Shaping a nanobody against a single-stranded DNA-binding protein

The target, a single-stranded DNA-binding protein from Selenomonas, has this sequence: MNIWSGSGRLTKEPEVRYTKAGTCVCRLNIAVDDGYGEKKQTYFLPVTVWDKFGEVCSRSLVKGQKVTIAGKIAQHSYEKDGMKRSAIEIIAREVEFGEKPKGYTGSMDDDGREIPGHIVSDDDIPF

The starting nanobody, numbered sequentially like the target rather than by an antibody scheme, is: QVQLQESGGGLVQAGGSLRLSCAASAAINNRFVMGWYRQAPGKERAAAAAAFVGYRPYAADSVKGRFTISRDNAKNTVYLQMNSLKPEDTAVYYCAAYLLRYGGKEYWGQGTQVTVSS

In silico complex, binder last:
Amino acid sequence: MNIWSGSGRLTKEPEVRYTKAGTCVCRLNIAVDDGYGEKKQTYFLPVTVWDKFGEVCSRSLVKGQKVTIAGKIAQHSYEKDGMKRSAIEIIAREVEFGEKPKGYTGSMDDDGREIPGHIVSDDDIPF
Amino acid sequence: QVQLQESGGGLVQAGGSLRLSCAASAAINNRFVMGWYRQAPGKERAAAAAAFVGYRPYAADSVKGRFTISRDNAKNTVYLQMNSLKPEDTAVYYCAAYLLRYGGKEYWGQGTQVTVSS
């Protein structure tokens, strides 16, 4: 069993990349608080959202927005300065959108913030 | 399964306003992303560049600043407020919903006609 769930806020705008095969990879960087008062700790967790699900998240979420995520933990290896390293990430299966940051005015045309990357694609919409 | 039903379309004079509604058959909450799309007369839906008419500004210059999406989760309803309508806004407007999960389903309504006369 490999399950992670938690709530946090985006620390920056969603980041989108594409694999060589053209698959969307959306990265969410979230701050997750654990504990209370002076014992509170904040964890900064990378979340990966794949495919159409990732494109939707990248178009919909903004920096500072609260999310609740259910998914799994994955580990990958990489090399930096000639040394092998490992990192963990959360692979999102489900996302629930939470409250937007203070100062968000509600209209997407009014907010003036644009998410990098185009949100309308030539992907088949079966209709 | 989620069923979507659009309403509020009709005939309106250029410069006028309309408010479209999309009622959902199941609870629409923070687990869904909702949007509006349109298909102009004589064109296939998604065959021409579908104008994204929704809460995210794809916001083809043609609707930027004029259309606003809003949501009432208690009523399972999404709204499209359309202001300063132009004849080129004439189209069938479709409501769509996406379940916020990997491999999530897309749900579409049957559409509502909006006709803007000059």

The site joins a helical stretch of the target, from K52 to S60, with a strand running from R93 to F97. The binder's N30, L100 and Y102 hydrogen-bond to that strand, backbone to backbone, while its Y98 lies against the helix and its E106 forms a salt bridge with target K52. Every structure and binding change here is a computed prediction, with no experiment behind it. Each round mutates the parent, meaning the best design so far.

What happens with N to D at position 30 of the binder's CDR1? The result is a large predicted loss. N30 rests on target E96 and F97, and the variant has no dependable docked structure. A negative charge beside target E96 is a plausible cause.

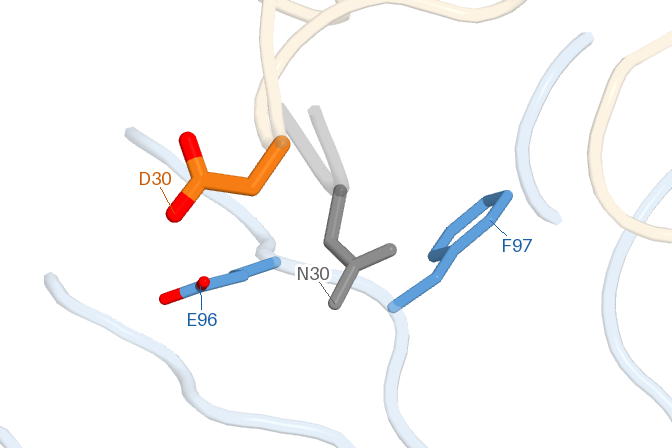
N to D at position 30 appears on the parent's pose, with the old side chain gray, the new one orange and target E96 and F97 blue. Here and below, any dashes link polar atoms that lie close in one sampled model; the discussion ignores those that don't recur across predictions.

How does the binder fare with R to L at position 31, F to L at position 52 and L to I at position 100? Together they bring a large predicted loss and an uncertain pose. In the parent, R31 grazes target V95 and E96, F52 in CDR2 has no lasting contact, and L100 in CDR3 bonds to the backbone of target V95 and leans on F97. No single mutation can be blamed.

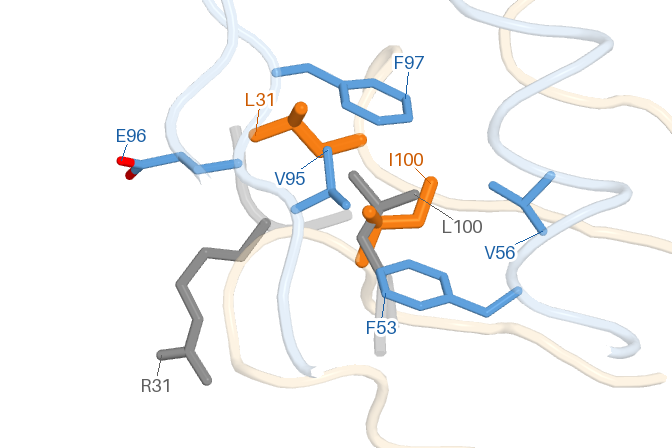
R to L at position 31 and L to I at position 100 are shown with target F53, V56, V95, E96 and F97.

What about L to H at position 100 alone? A large loss is predicted, again without a reliable placement. Histidine is flat and polar, probably a poor substitute for leucine against the ring of target F97.

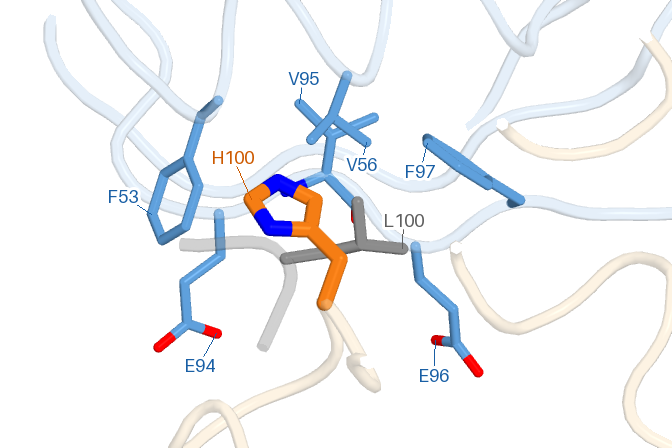
L to H at position 100 is shown with target F53, V56 and E94 through F97.

What does R to W at position 101 do? It causes a large predicted loss. The binder's R101 sits near the like charge of target R93, but also lies against acidic E94. The variant fails to dock convincingly, suggesting that a flexible, positive side chain suits this spot better than a bulky ring.

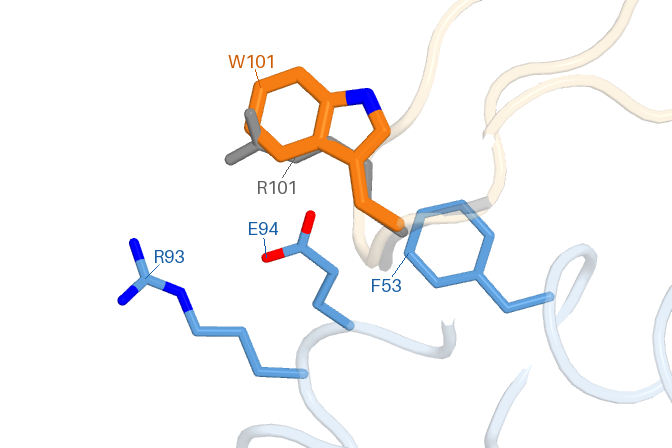
R to W at position 101 is shown with target F53, R93 and E94.

Next, how does Y to S at position 98 turn out? The predicted loss is large, and no clear pose emerges. The binder's Y98 covers target K52, F53 and V56 and hydrogen-bonds to the F53 backbone. Serine keeps a hydroxyl but presumably lacks the reach and surface for either job.

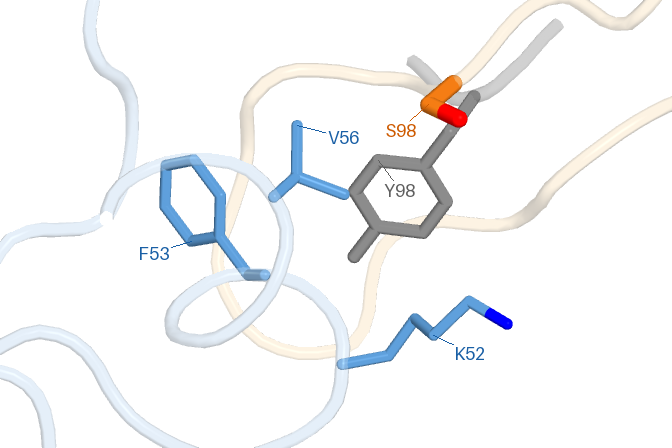
Y to S at position 98 is shown with target K52, F53 and V56.

And L to E at position 100? This too gives a large predicted loss with no trustworthy pose. Glutamate would put a charge where leucine meets target F97, close to acidic target E94 and E96, which is likely costly.

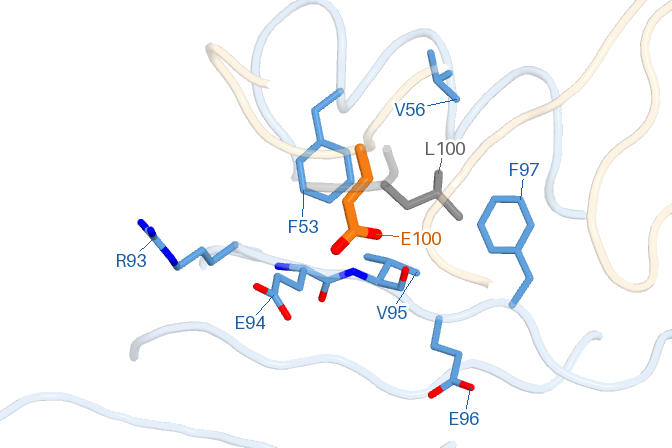
L to E at position 100 is laid on the parent's pose, with target F53, V56 and R93 through F97.

What follows from R to Y at position 56, in CDR2? It yields a predicted gain and becomes the parent. The binder's R56 lies against target R59, whereas the tyrosine has no persistent contact and the pose moves. Separating like charges may help, though no contact made by the new ring explains the gain.

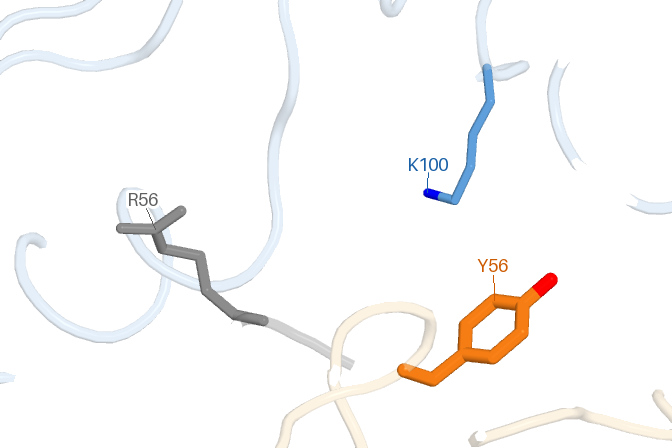
R to Y at position 56 is shown near target K100, with the old binder laid on the new pose.

How about F to R at position 52? A loss is predicted, so the parent stays. The binder's F52 now rests on target R59; arginine instead bonds to that residue's backbone and touches target M108. As the pose shifts, binder Y55 trades target V56 for S60, while binder R31 loses target E96 and binder P57 loses target K100. Those losses, or the positive charge near target R59, may outweigh the new bonds.

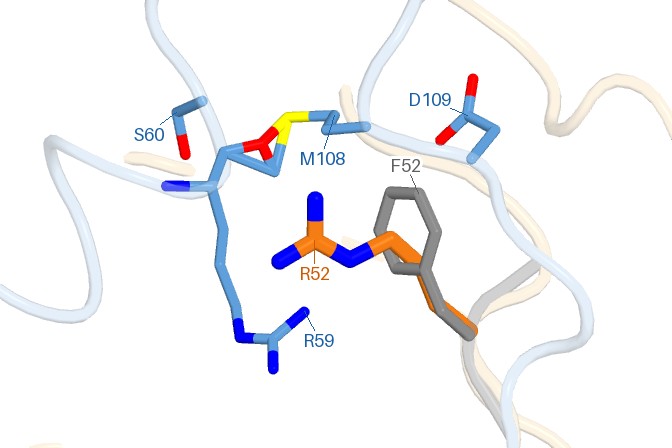
F to R at position 52 is shown with target R59, S60, M108 and D109.

What comes of V to A at position 33, F to V at position 52 and P to N at position 57? The combination is a predicted gain, and all three carry forward. In a shifted pose, binder A33 keeps target F97 but gives up V56, and binder V52 only skims target R59. Binder N57 exchanges proline's contact with target K100 for hydrogen bonds to the R59 and S60 backbones and packing on S60 and V62. Binder Y56 now reaches target K100, and binder Y58 meets target R59. Asparagine offers hydrogen-bond donors that proline lacks, an appealing explanation, but the credit belongs to the set.

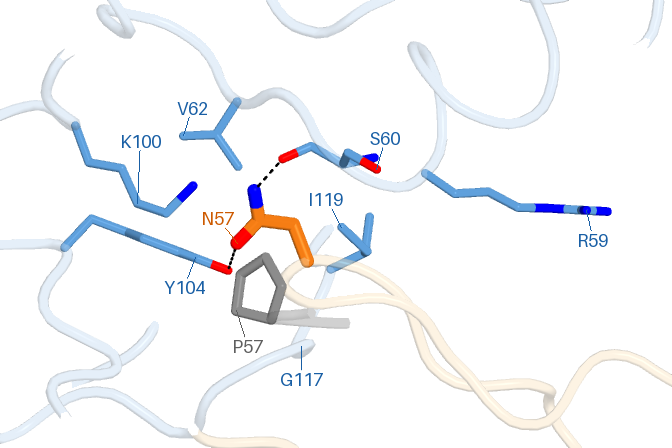
P to N at position 57 is shown with target residues including R59, S60, V62 and K100.

Where do Y to R at position 56, N to P at position 57 and Y to P at position 102 lead? They produce a large predicted loss, with no settled pose. The parent's Y56 touches target K100 and G106, its N57 bonds to the end of the target helix, and its Y102 contacts target W50, D51 and F53 while pairing with the R93 backbone. Proline has no backbone NH to donate, and arginine restores a positive charge, so any of these mutations could contribute.

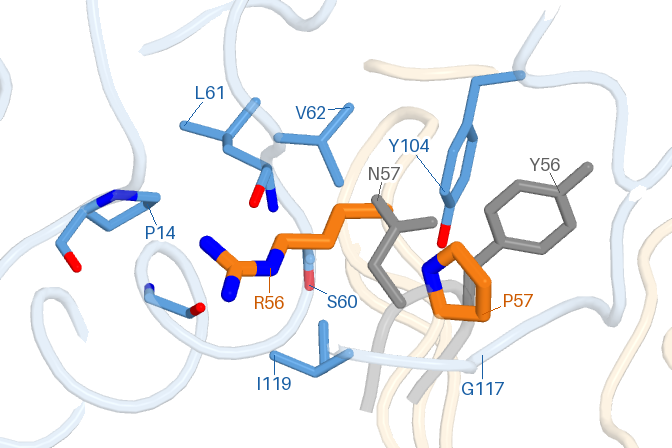
Y to R at position 56 and N to P at position 57 appear on the parent's pose, with target residues including S58, S60, L61 and V62.

What is the effect of F to G at position 32? It is a large predicted loss, and the docking becomes unreliable. The binder's F32 only brushes target F97, so contacts explain little. The ring may support CDR1, which glycine would loosen.

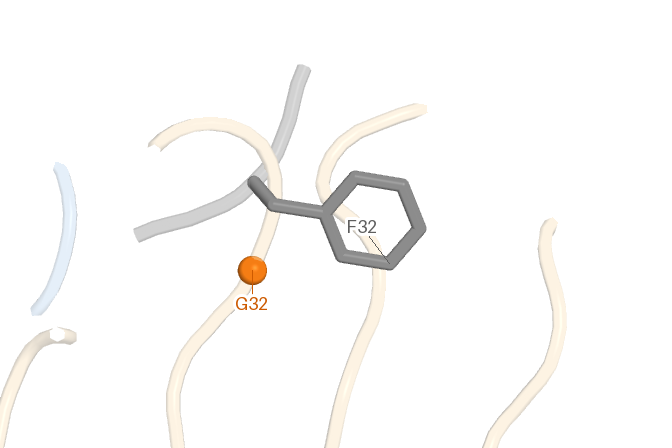
F to G at position 32 is shown, with no target residue near enough to draw.

And G to A at position 54? This brings a large predicted gain and makes a new parent. Neither residue holds a steady contact with the target, but the pose shifts: binder Y56 gains target S60 and V62, binder N57 bonds to target E13, and binder Y102 lets go of target D51. Alanine restricts the backbone more than glycine, so it may favor a CDR2 shape that seats its neighbors better.

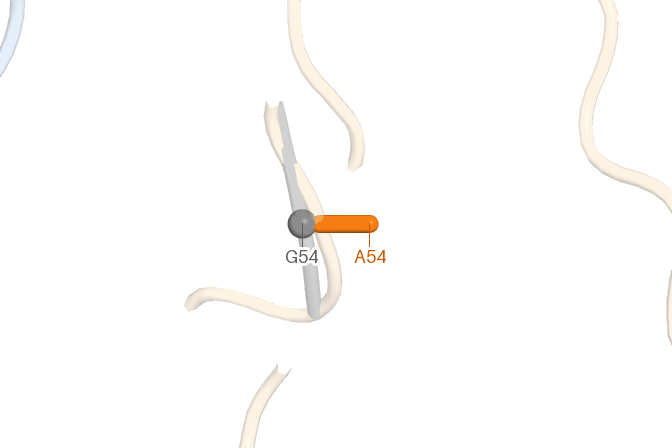
G to A at position 54 is shown, with no target residue close enough to appear.

What does Y to W at position 56 change? Predicted binding is essentially level, and the parent is retained. The binder's Y56 lies on target S60, V62 and K100. Tryptophan keeps S60 and K100, drops V62 and adds a backbone bond to target R59, apparently an even trade.

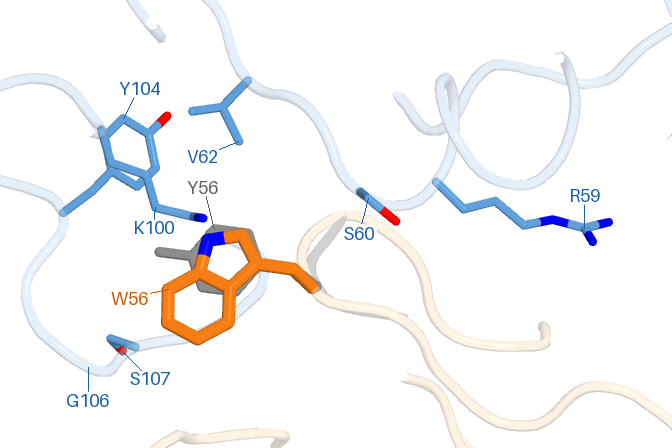
Y to W at position 56 is shown with target residues including R59, S60, V62 and K100.

How does L to F at position 100 fare? The outcome is a large predicted loss. The binder's L100 now nestles among target F53, V95 and F97. Phenylalanine keeps these and the backbone bond, and adds target V56, C57 and L61, yet binder Y102 loses target W50 and F127. Despite touching more, the ring may wedge CDR3 out of its best position.

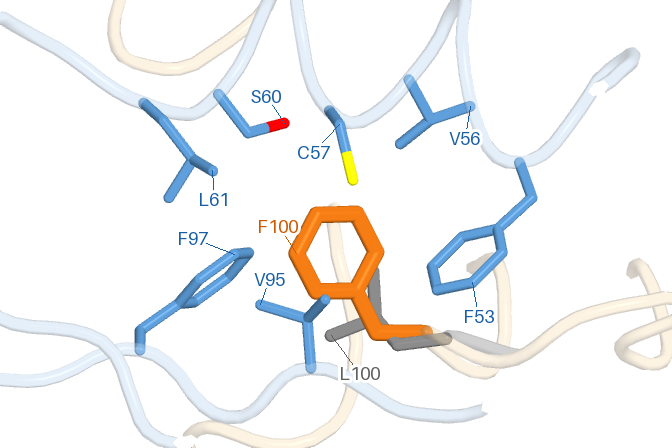
L to F at position 100 is shown with target residues including F53, C57, L61, V95 and F97.

What happens with Y to I at position 56? It registers as a predicted loss. Isoleucine keeps target S60 but misses V62 and K100, and binder Y102's renewed bond to target D51 does not compensate. Since tryptophan is tolerated, the position seems to favor an aromatic ring's reach.

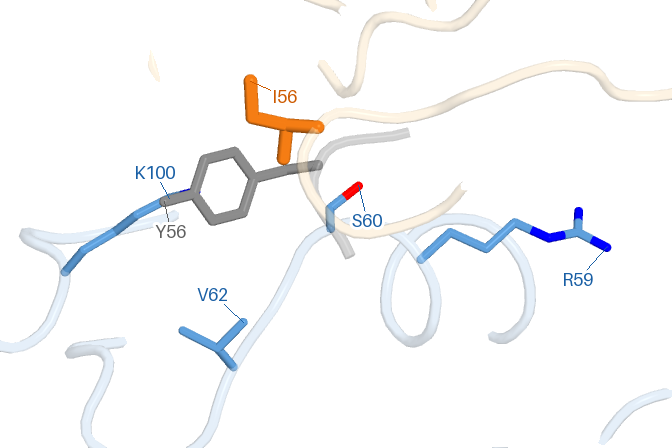
Y to I at position 56 is shown with target R59, S60, V62 and K100.

What of L to I at position 100, this time by itself? The predicted loss is large. Isoleucine has the same target partners and backbone bond as leucine, but binder Y102 again loses target W50 and F127. Branching next to the backbone may disturb the loop. With H, E, F and I all faring poorly, leucine's shape appears to matter as well as its hydrophobicity.

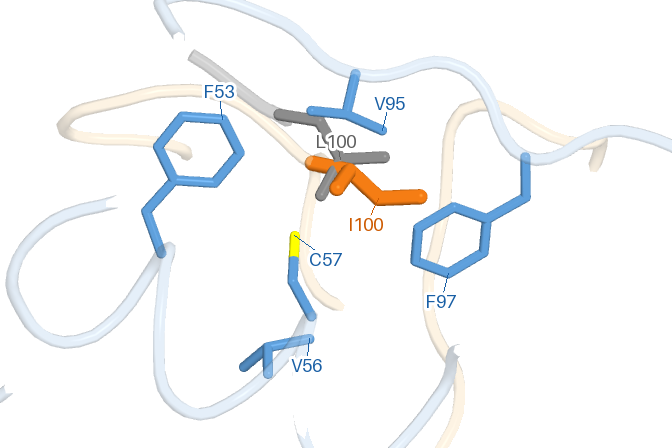
L to I at position 100 is shown with target F53, V56, C57, V95 and F97.

The best design overall is therefore the parent made by G to A at position 54, which also carries A33, V52, Y56 and N57. It shows a large predicted gain over the start and a confidently modelled interface.

Its sequence is: QVQLQESGGGLVQAGGSLRLSCAASAAINNRFAMGWYRQAPGKERAAAAAAVVAYYNYAADSVKGRFTISRDNAKNTVYLQMNSLKPEDTAVYYCAAYLLRYGGKEYWGQGTQVTVSS

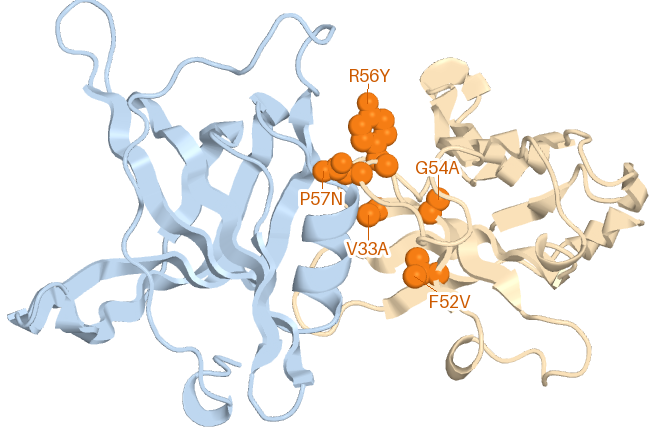
The final complex shows the target in pale blue, the binder in pale orange and the side chains that differ from the start as orange spheres.

The predictions favor a binder that grips both the target's strand and its helix. Along the strand, binder N30, L100 and Y102 pair with the backbones of target F97, V95 and R93. Position 30 suits a neutral amide beside target E96, position 100 wants leucine among target F53, V95 and F97, and position 101 prefers arginine to tryptophan beside target E94. Binder Y98 supplies a hydrogen-bonding ring against the helix, with salt bridges from binder R31 to target E96 and binder E106 to target K52.

In CDR2, the predictions favor alanine at position 54 and an aromatic ring at position 56, reaching target S60 and K100. Asparagine at 57 bonds to target E13 and the end of the helix, though it is never tested alone. They disfavor acid at positions 30 and 100, arginine at 52 or 56 near target R59, removal of the rings at 32 or 98, and even close hydrophobic substitutes for L100.